# Substitutions at the interface of a minibinder and a Neisseriales protein

The target was the surface-adhesin protein E-like domain-containing protein from Neisseriales.

Target sequence: MTRWSALAAALLAAPPALAADWLVYEAGEALELAIDRDAVWRENGLVHFVNQERFAERRYDKRYNVRYAIRRSEGWADCGRYRYQLVSSSYHSASGRTLYATLFPLQSYNRSWQPVYEGSVADAMLTRVCELGRSAPNKKSPTP

Starting minibinder sequence: EEDYSEEDYEFLDQFNLNLNPKEFKEFLISKGLDPNMTAFDVIKLPEEEMAKLLIEFRKWLESR

The two are predicted to dock like this:
């Protein structure tokens, strides 16, 4: 991997550290927050997104008995009403290897539409998601 | 054994991203904590400290 061809080849590879085109919207020593640019698309008037939390120090989730450095959350944004819902989370090693993944049940709080408070982390996230969504591909509805 | 209920975990999952800064600042003041702590500072805490803080915040919101 030496030049422009290496960048193109990266789209075909799935090495442990390679995943997506992360757009960082918050960066600090302890935590980095990013949106996967490659996971943004429009569907049925909503914007799909994947948020990533990268922790400098590994965290432990007692529910799943998992020690992780990265948590990814998949969700949908209603940019017209400025609200979102989360549908899944996954937990990864520092290299990005999946350690645990789960879907939120339909009745969970995460599956209900969440209003966004000004100045919250979600506000910063949705600002980026909705900005990216304006130029993102429009995908046909796959299934109900 | 879990220290937190299923409802507590659902709340914690939601609140990590969508913390109301105005109400949170009022809560911090009421507890004698640093009122300049933001939602971003909260998600950087060790998970047990974050969970404890957010559950206390939920209870404070319900009681006011």
């Amino acid at each position: 991997m030496t030049r422009w061809s290496a960048l193109a080849a990266a789209l075909l590879a799935a090495p442990p550290a390679l995943a997506a085109d992360w757009l960082v919207y918050e960066a600090g020593e302890a935590l980095e927050l990013a949106i996967d640019r490659d996971a943004v698309w429009r569907e049925n008037g909503l914007v799909h997104f994947v948020n990533q939390e990268r922790f400098a120090e590994r965290r432990y989730d007692k529910r799943y008995n998992v020690r992780y450095a990265i948590r990814r959350s998949e969700g949908w944004a209603d940019c017209g009403r400025y609200r979102y819902q989360l549908v899944s989370s996954s937990y990864h090693s520092a290299s990005g290897r999946t350690l645990y993944a789960t879907l939120f049940p339909l009745q969970s709080y995460n599956r209900s539409w969440q209003p966004v408070y000004e100045g919250s982390v979600a506000d910063a996230m949705l600002t980026r998601v909705c900005e990216l969504g304006r130029s993102a591909p429009n995908k046909k509805s796959p299934t109900p | 054994e879990e220290d937190y209920s299923e409802e507590d975990y659902e709340f914690l999952d939601q609140f990590n991203l969508n913390l109301n800064p105005k109400e949170f600042k009022e809560f911090l003041i009421s507890k004698g904590l640093d009122p300049n702590m933001t939602a971003f500072d909260v998600i950087k805490l060790p998970e047990e400290e974050m969970a404890k803080l957010l559950i206390e915040f939920r209870k404070w919101l319900e009681s006011r």

All structures and binding outcomes described here were predicted by computer rather than measured.

## The central loop and its neighbouring helices

The first candidate carried Asn20→Gln in the binder's central loop, where the asparagine rested against target Tyr117. With this substitution, predicted binding came out weaker than for the starting design, which remained the baseline. The variant could not be placed reliably on the target, so it was only an inference that the longer amide fitted poorly.

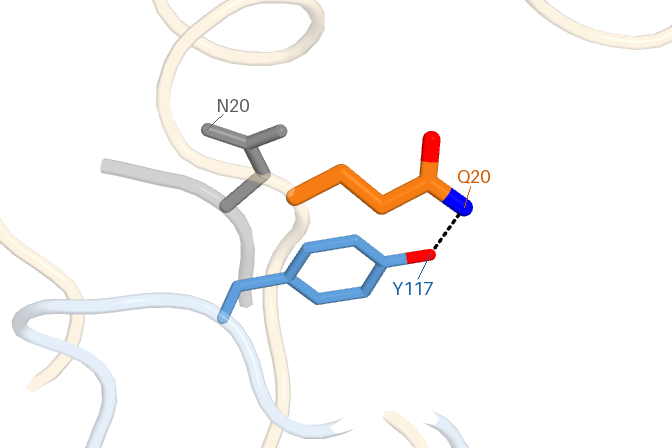
Asn20→Gln beside target Tyr117, with the old side chain in gray, the new one in orange and the target in blue. Here and below, any dashes link polar atoms that lie close in one sampled model; the description keeps to bonds found in a majority of the models.

The next candidate combined Asn16→Tyr in the loop with Phe40→Tyr and Ile43→Trp in helix 3. Asn16 had grazed target Arg71, and Phe40 had lain against target Glu26, Leu33 and Val121. Ile43 had touched target Leu31, Leu33 and Val121, its backbone hydrogen-bonding to Arg59. The modelled outcome was a more stable complex, and all three substitutions entered the baseline.

Tyr16 hydrogen-bonded to target Glu53 and Arg71, Tyr40 only brushed target Glu26, and Trp43 leaned on target Leu31. Binder Glu47 also gained a salt bridge with target Arg59. The added polar contacts may have helped, but no single substitution could be credited.

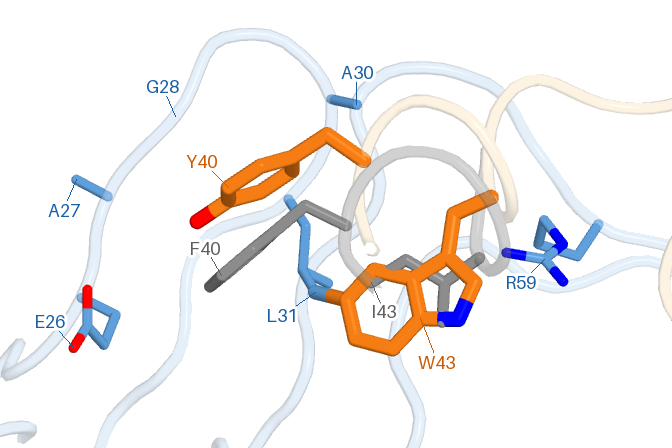
Ile43→Trp and Phe40→Tyr near target Glu26, Leu31 and Arg59, with the old binder superimposed on the new pose.

Asp13→Glu lengthened a helix 1 residue that formed a salt bridge with target Arg63 and touched target Phe104. This variant would be expected to bind more weakly than the baseline, and it was set aside. The salt bridge survived and the Glu13 backbone bonded to target Arg71, but binder Glu10 and Gln14 lost their respective hydrogen bonds to target Ser108 and Leu86. The extra methylene may have altered how the helix sat.

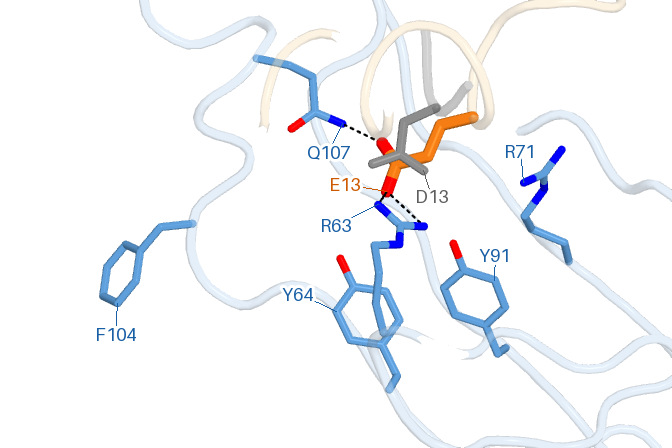
Asp13→Glu among target Arg63, Arg71 and Phe104.

Asn20→Ile put a branched hydrocarbon in place of the loop amide lying against target Tyr117. The calculations indicated that this strongly disfavored complex formation, and Asn20 was retained. No dependable pose emerged, although a β-branched, nonpolar residue might have suited the loop's shape poorly.

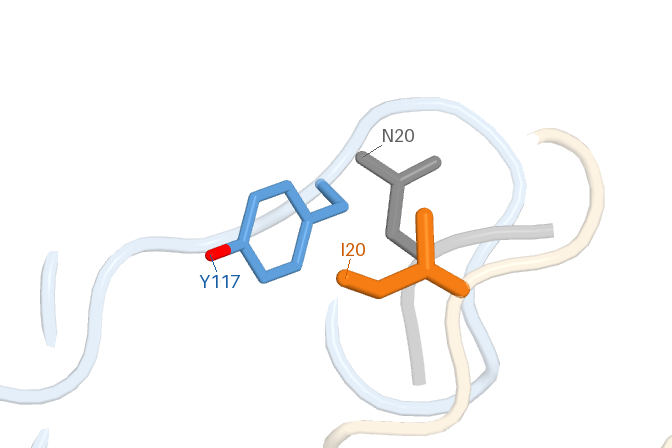
Asn20→Ile beside target Tyr117, with the variant superimposed on the earlier design's pose.

Tyr16→Pro replaced the loop residue that hydrogen-bonded to target Glu53 and Arg71. With proline, computed binding came out far stronger, and this candidate became the baseline. Pro16 settled against target Val121, while the backbones of binder Asp13 and Phe15 gained hydrogen bonds to target Arg71. Because proline restricts backbone rotation, it plausibly held the loop in a favorable shape, outweighing the loss of the tyrosine's bonds and of a backbone bond between binder Leu17 and target Val121.

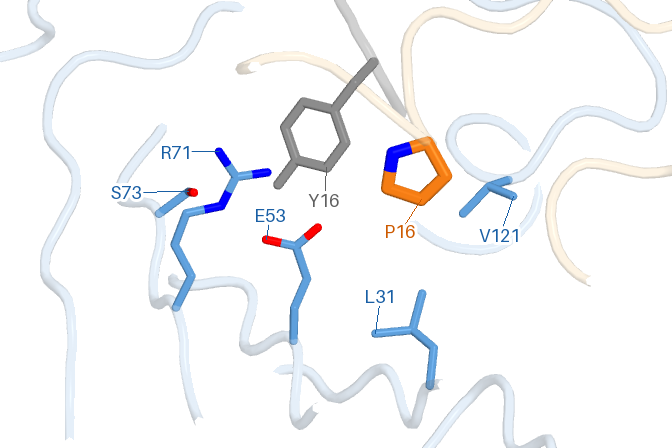
Tyr16→Pro near target Glu53, Arg71 and Val121.

In helix 3, Trp43→Phe reduced the ring that lay against target Leu31, Phe55 and Arg59. The predicted effect was to stabilize the complex, and the substitution was carried forward. Phe43 kept the same partners, and binder Tyr40 now reached target Leu31 as well. The smaller ring probably let the helix fit this patch more closely.

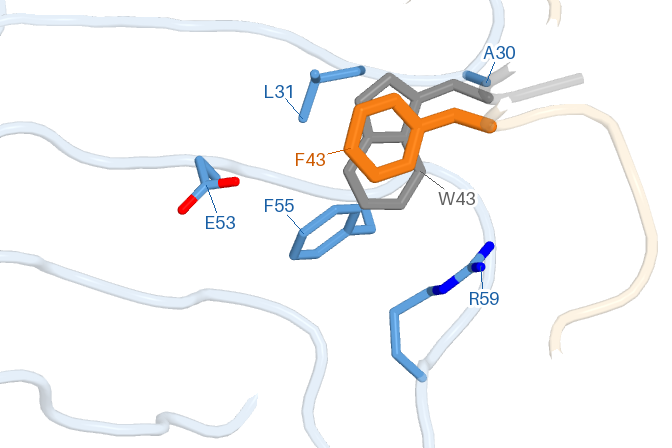
Trp43→Phe among target Leu31, Phe55 and Arg59.

## The loop along the target's surface

Asn20→Ile was then applied to the updated baseline, in which the asparagine still met target Tyr117. One would expect this variant to bind much more weakly, and it was not adopted. Ile20 also touched target Tyr117, so the contacts did not explain the loss. Asparagine's ease in adopting turn conformations was one possible reason.

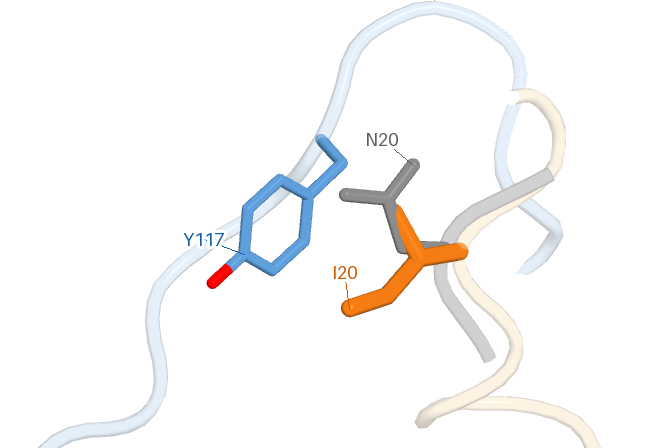
Asn20→Ile next to target Tyr117.

Leu17→Tyr altered the loop residue seated in a largely hydrophobic pocket of target Tyr84, Leu86, Val121, Ala122 and Met125. By calculation, complex formation was strongly disfavored relative to the baseline, and leucine stayed. Tyr17 kept most of these partners and hydrogen-bonded to target Asn51 and Glu53, but no longer lay against target Tyr84. The new bonds apparently did not repay the cost of accommodating a rigid ring and its hydroxyl.

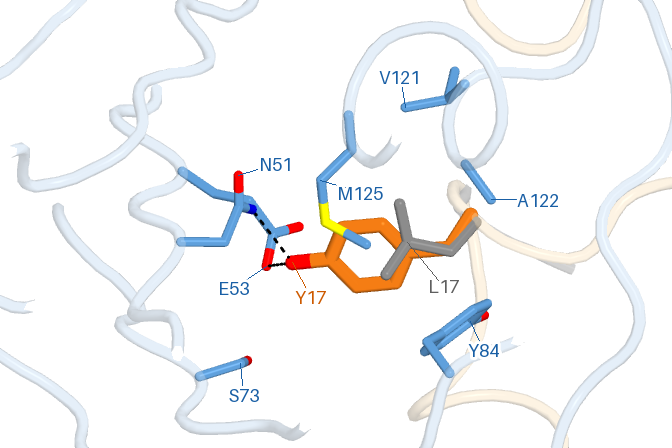
Leu17→Tyr among target Asn51, Glu53, Tyr84 and Met125.

Phe15→Arg introduced a positive charge at the loop position whose backbone bonded to target Arg71. With arginine, predicted binding came out far weaker, leaving the baseline as it was. The complex could not be modelled with confidence, so repulsion from target Arg71 and loss of the ring's support for the loop both remained conjectures.

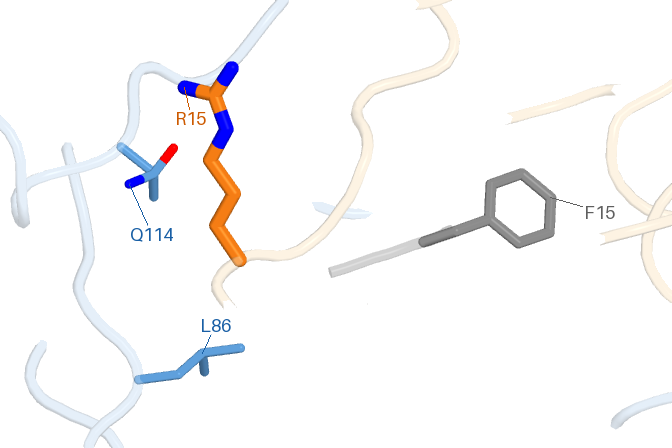
Phe15→Arg near target Leu86 and Gln114, with the variant superimposed on the earlier design's pose.

Another candidate joined Gln14→Thr in helix 1, Pro21→Asn in helix 2 and Glu47→Gly in helix 4. Gln14 had lightly touched target Gln114, and Pro21 had rested on target Ser120. Glu47 had contacted target Arg59 and Tyr60, hydrogen-bonding to the latter's backbone. The computed outcome was a severely destabilized complex, and none of the three was kept. No trustworthy pose was obtained and the effects could not be separated, though removing a proline and adding a glycine could both have loosened the binder.

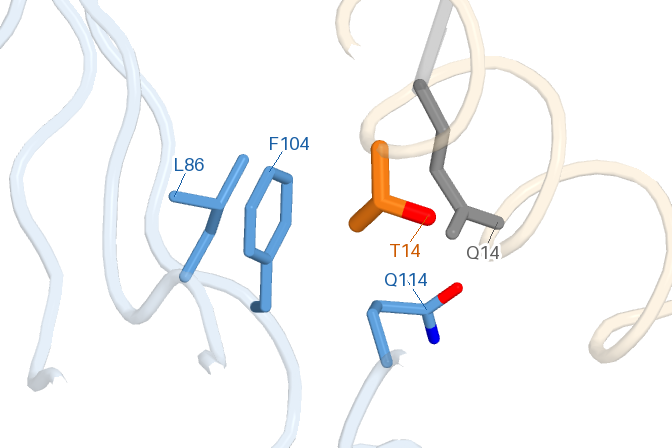
Gln14→Thr near target Leu86, Phe104 and Gln114.

Leu17→Thr placed a small polar residue where leucine had spanned the pocket between target Tyr84 and Met125. The variant would be expected to bind far less tightly than the baseline and was discarded. Thr17 hydrogen-bonded to target Tyr84 and touched Ala122, but fell short of target Leu86, Val121 and Met125, presumably leaving the pocket underfilled.

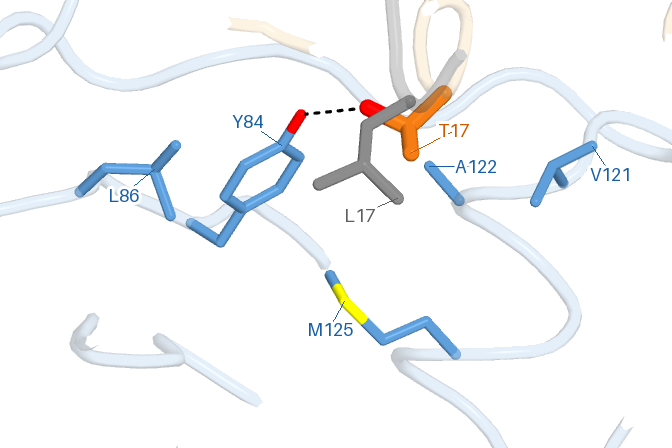
Leu17→Thr among target Tyr84, Leu86, Val121, Ala122 and Met125.

Phe15→Asp brought a negative charge to the loop residue linked through its backbone to target Arg71. The calculations showed complex formation to be heavily disfavored, and the baseline stood. Asp15 held no persistent contact, binder Pro16 came away from target Val121, and binder Leu17 lost packing against target Ala122 and Met125 despite gaining backbone bonds. Since both charges fared badly at position 15, the phenyl ring probably helped to organize the loop.

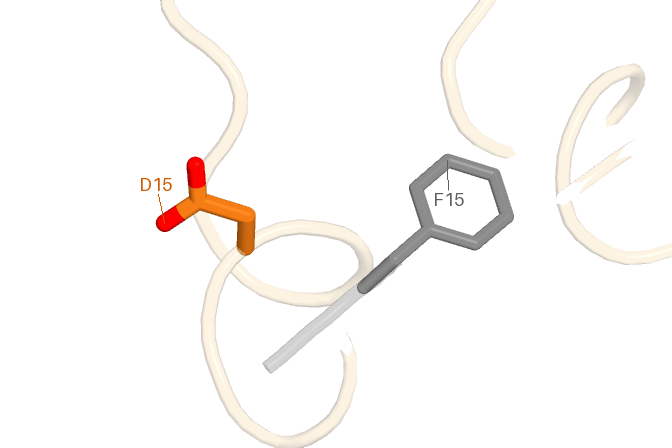
Phe15→Asp, with no target residue near enough to be drawn.

Pro21→Ala changed the helix 2 residue resting on target Ser120. With alanine, modelled binding came out much weaker than for the baseline, so proline remained. Ala21 touched target Tyr117 and Ser120, but binder Asn20 lost target Tyr117 and binder Leu17 lost target Leu86. New polar contacts also appeared elsewhere, suggesting that the adjoining loop rearranged without the proline's constraint.

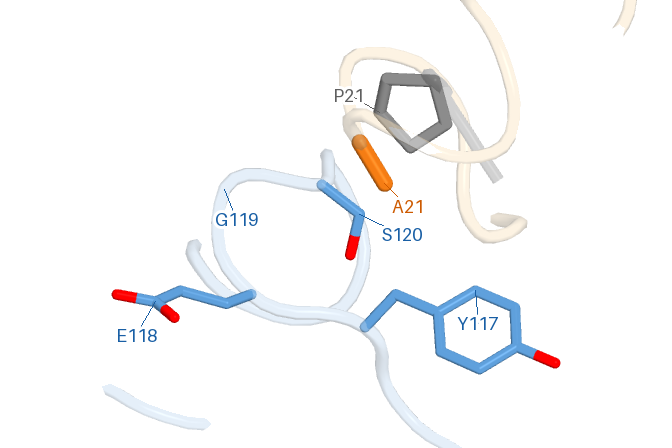
Pro21→Ala beside target Tyr117, Glu118, Gly119 and Ser120.

## The helix 3 patch and the loop pocket

Phe43→Arg exchanged the ring lying against target Leu31, Phe55 and Arg59 for a long, charged side chain. The predicted stability of the complex was essentially unchanged, and the baseline kept phenylalanine. Arg43 still touched target Leu31 and Phe55, and it added a salt bridge to target Glu53 and a hydrogen bond to target Tyr68. Its closeness to the positive charges of target Arg59 and Arg71 may have cancelled those gains.

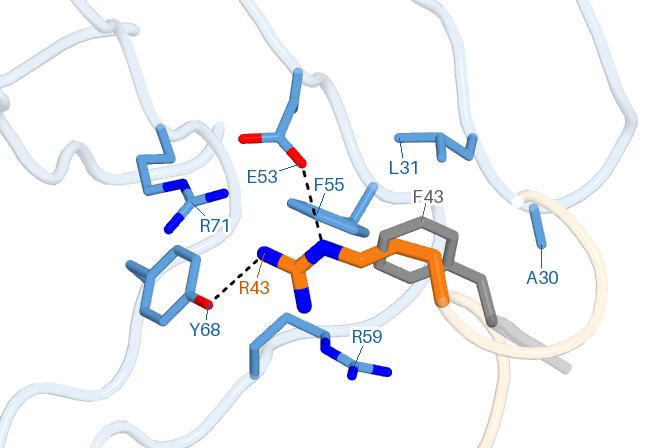
Phe43→Arg among target Leu31, Glu53, Phe55, Arg59, Tyr68 and Arg71.

Leu17→Trp enlarged the loop residue held among target Tyr84, Leu86, Val121, Ala122 and Met125. One would expect this candidate to bind more weakly than the baseline, and it was not retained. Trp17 kept all those partners and extended to target Asn51 and Glu53. The predicted penalty was smaller than for tyrosine or threonine, which suggested that covering the whole pocket with nonpolar surface mattered, and that leucine's shape did so with less strain.

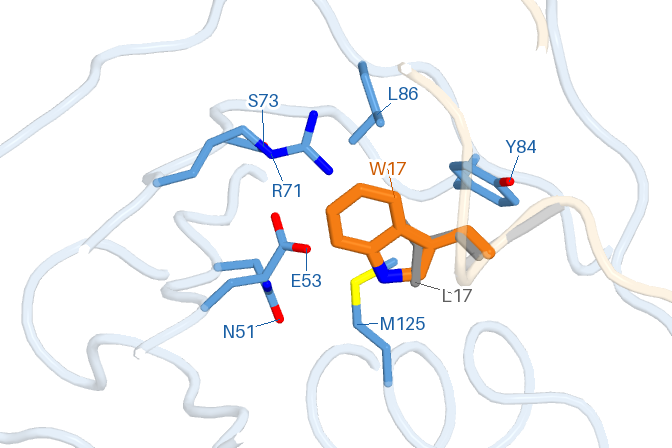
Leu17→Trp among target Asn51, Glu53, Tyr84, Leu86 and Met125.

Pro16→Ala removed the ring through which this loop position met target Val121. Calculation indicated that this greatly disfavored complex formation, and the baseline was unaltered. Ala16 made no lasting contact and the binder shifted, with Phe15 losing its backbone bond to target Arg71 and Leu17 leaving target Tyr84 and Leu86. Proline's advantage over tyrosine therefore seemed to come from its ring and not merely from its smaller size.

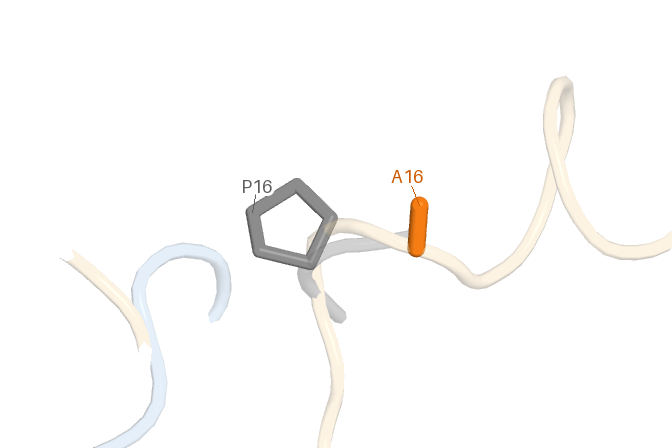
Pro16→Ala, with the old binder superimposed on the new pose and no target residue near enough to be drawn.

Pro16→Trp and Asn20→Met in the loop were combined with Phe43→Asp in helix 3. Pro16 had touched target Val121, Asn20 target Tyr117, and Phe43 target Leu31, Phe55 and Arg59. The modelled result was a far less stable complex than the baseline, and the set was dropped. Without a reliable pose or separate variants, no cause could be assigned, although a looser loop and a carboxylate beside hydrophobic residues were both plausible.

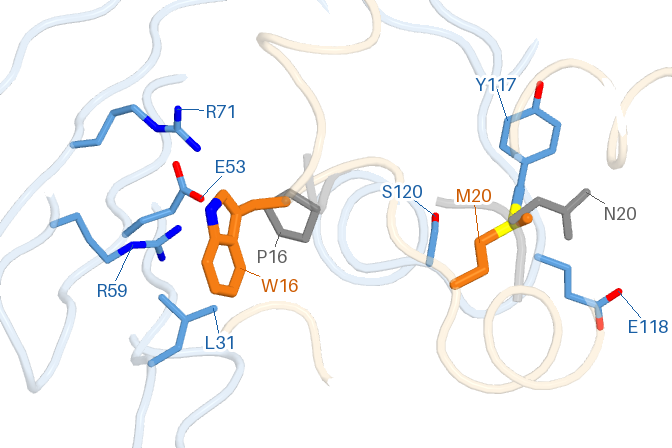
Pro16→Trp and Asn20→Met near target Glu53, Arg71, Tyr117 and Ser120.

## The interface as a whole

The best design carried Asn16→Pro, Phe40→Tyr and Ile43→Phe relative to the start. It was predicted to bind far more strongly than the starting design, and its interface was modelled with confidence.

Final minibinder sequence: EEDYSEEDYEFLDQFPLNLNPKEFKEFLISKGLDPNMTAYDVFKLPEEEMAKLLIEFRKWLESR

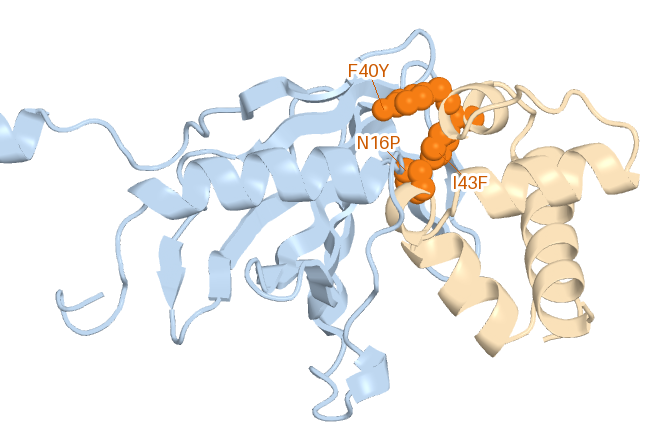
The final complex, with the target in pale blue, the binder in pale orange and the side chains that differ from the start as orange spheres.

The predictions favored a binder with a constrained central loop that set Pro16 against target Val121 and Leu17 in the hydrophobic pocket around target Tyr84, Leu86 and Met125. They also favored keeping the binder's aromatic Phe15, the short amide of Asn20 beside target Tyr117, and Pro21 on target Ser120. Binder Asp13 was preferred to glutamate as the partner of target Arg63.

At binder position 43, phenylalanine was predicted to suit target Leu31 and Phe55 better than tryptophan, with arginine about equal to phenylalanine. Binder Tyr40 bonded to target Glu26 and binder Glu47 to target Tyr60, but neither position was varied alone.

The predictions argued against charges at binder position 15, against aromatic or small polar residues at 17, against glutamine or isoleucine at 20, and against replacing Pro16 or Pro21. In these models, extra hydrogen bonds did not make up for disturbing the fit of the loop.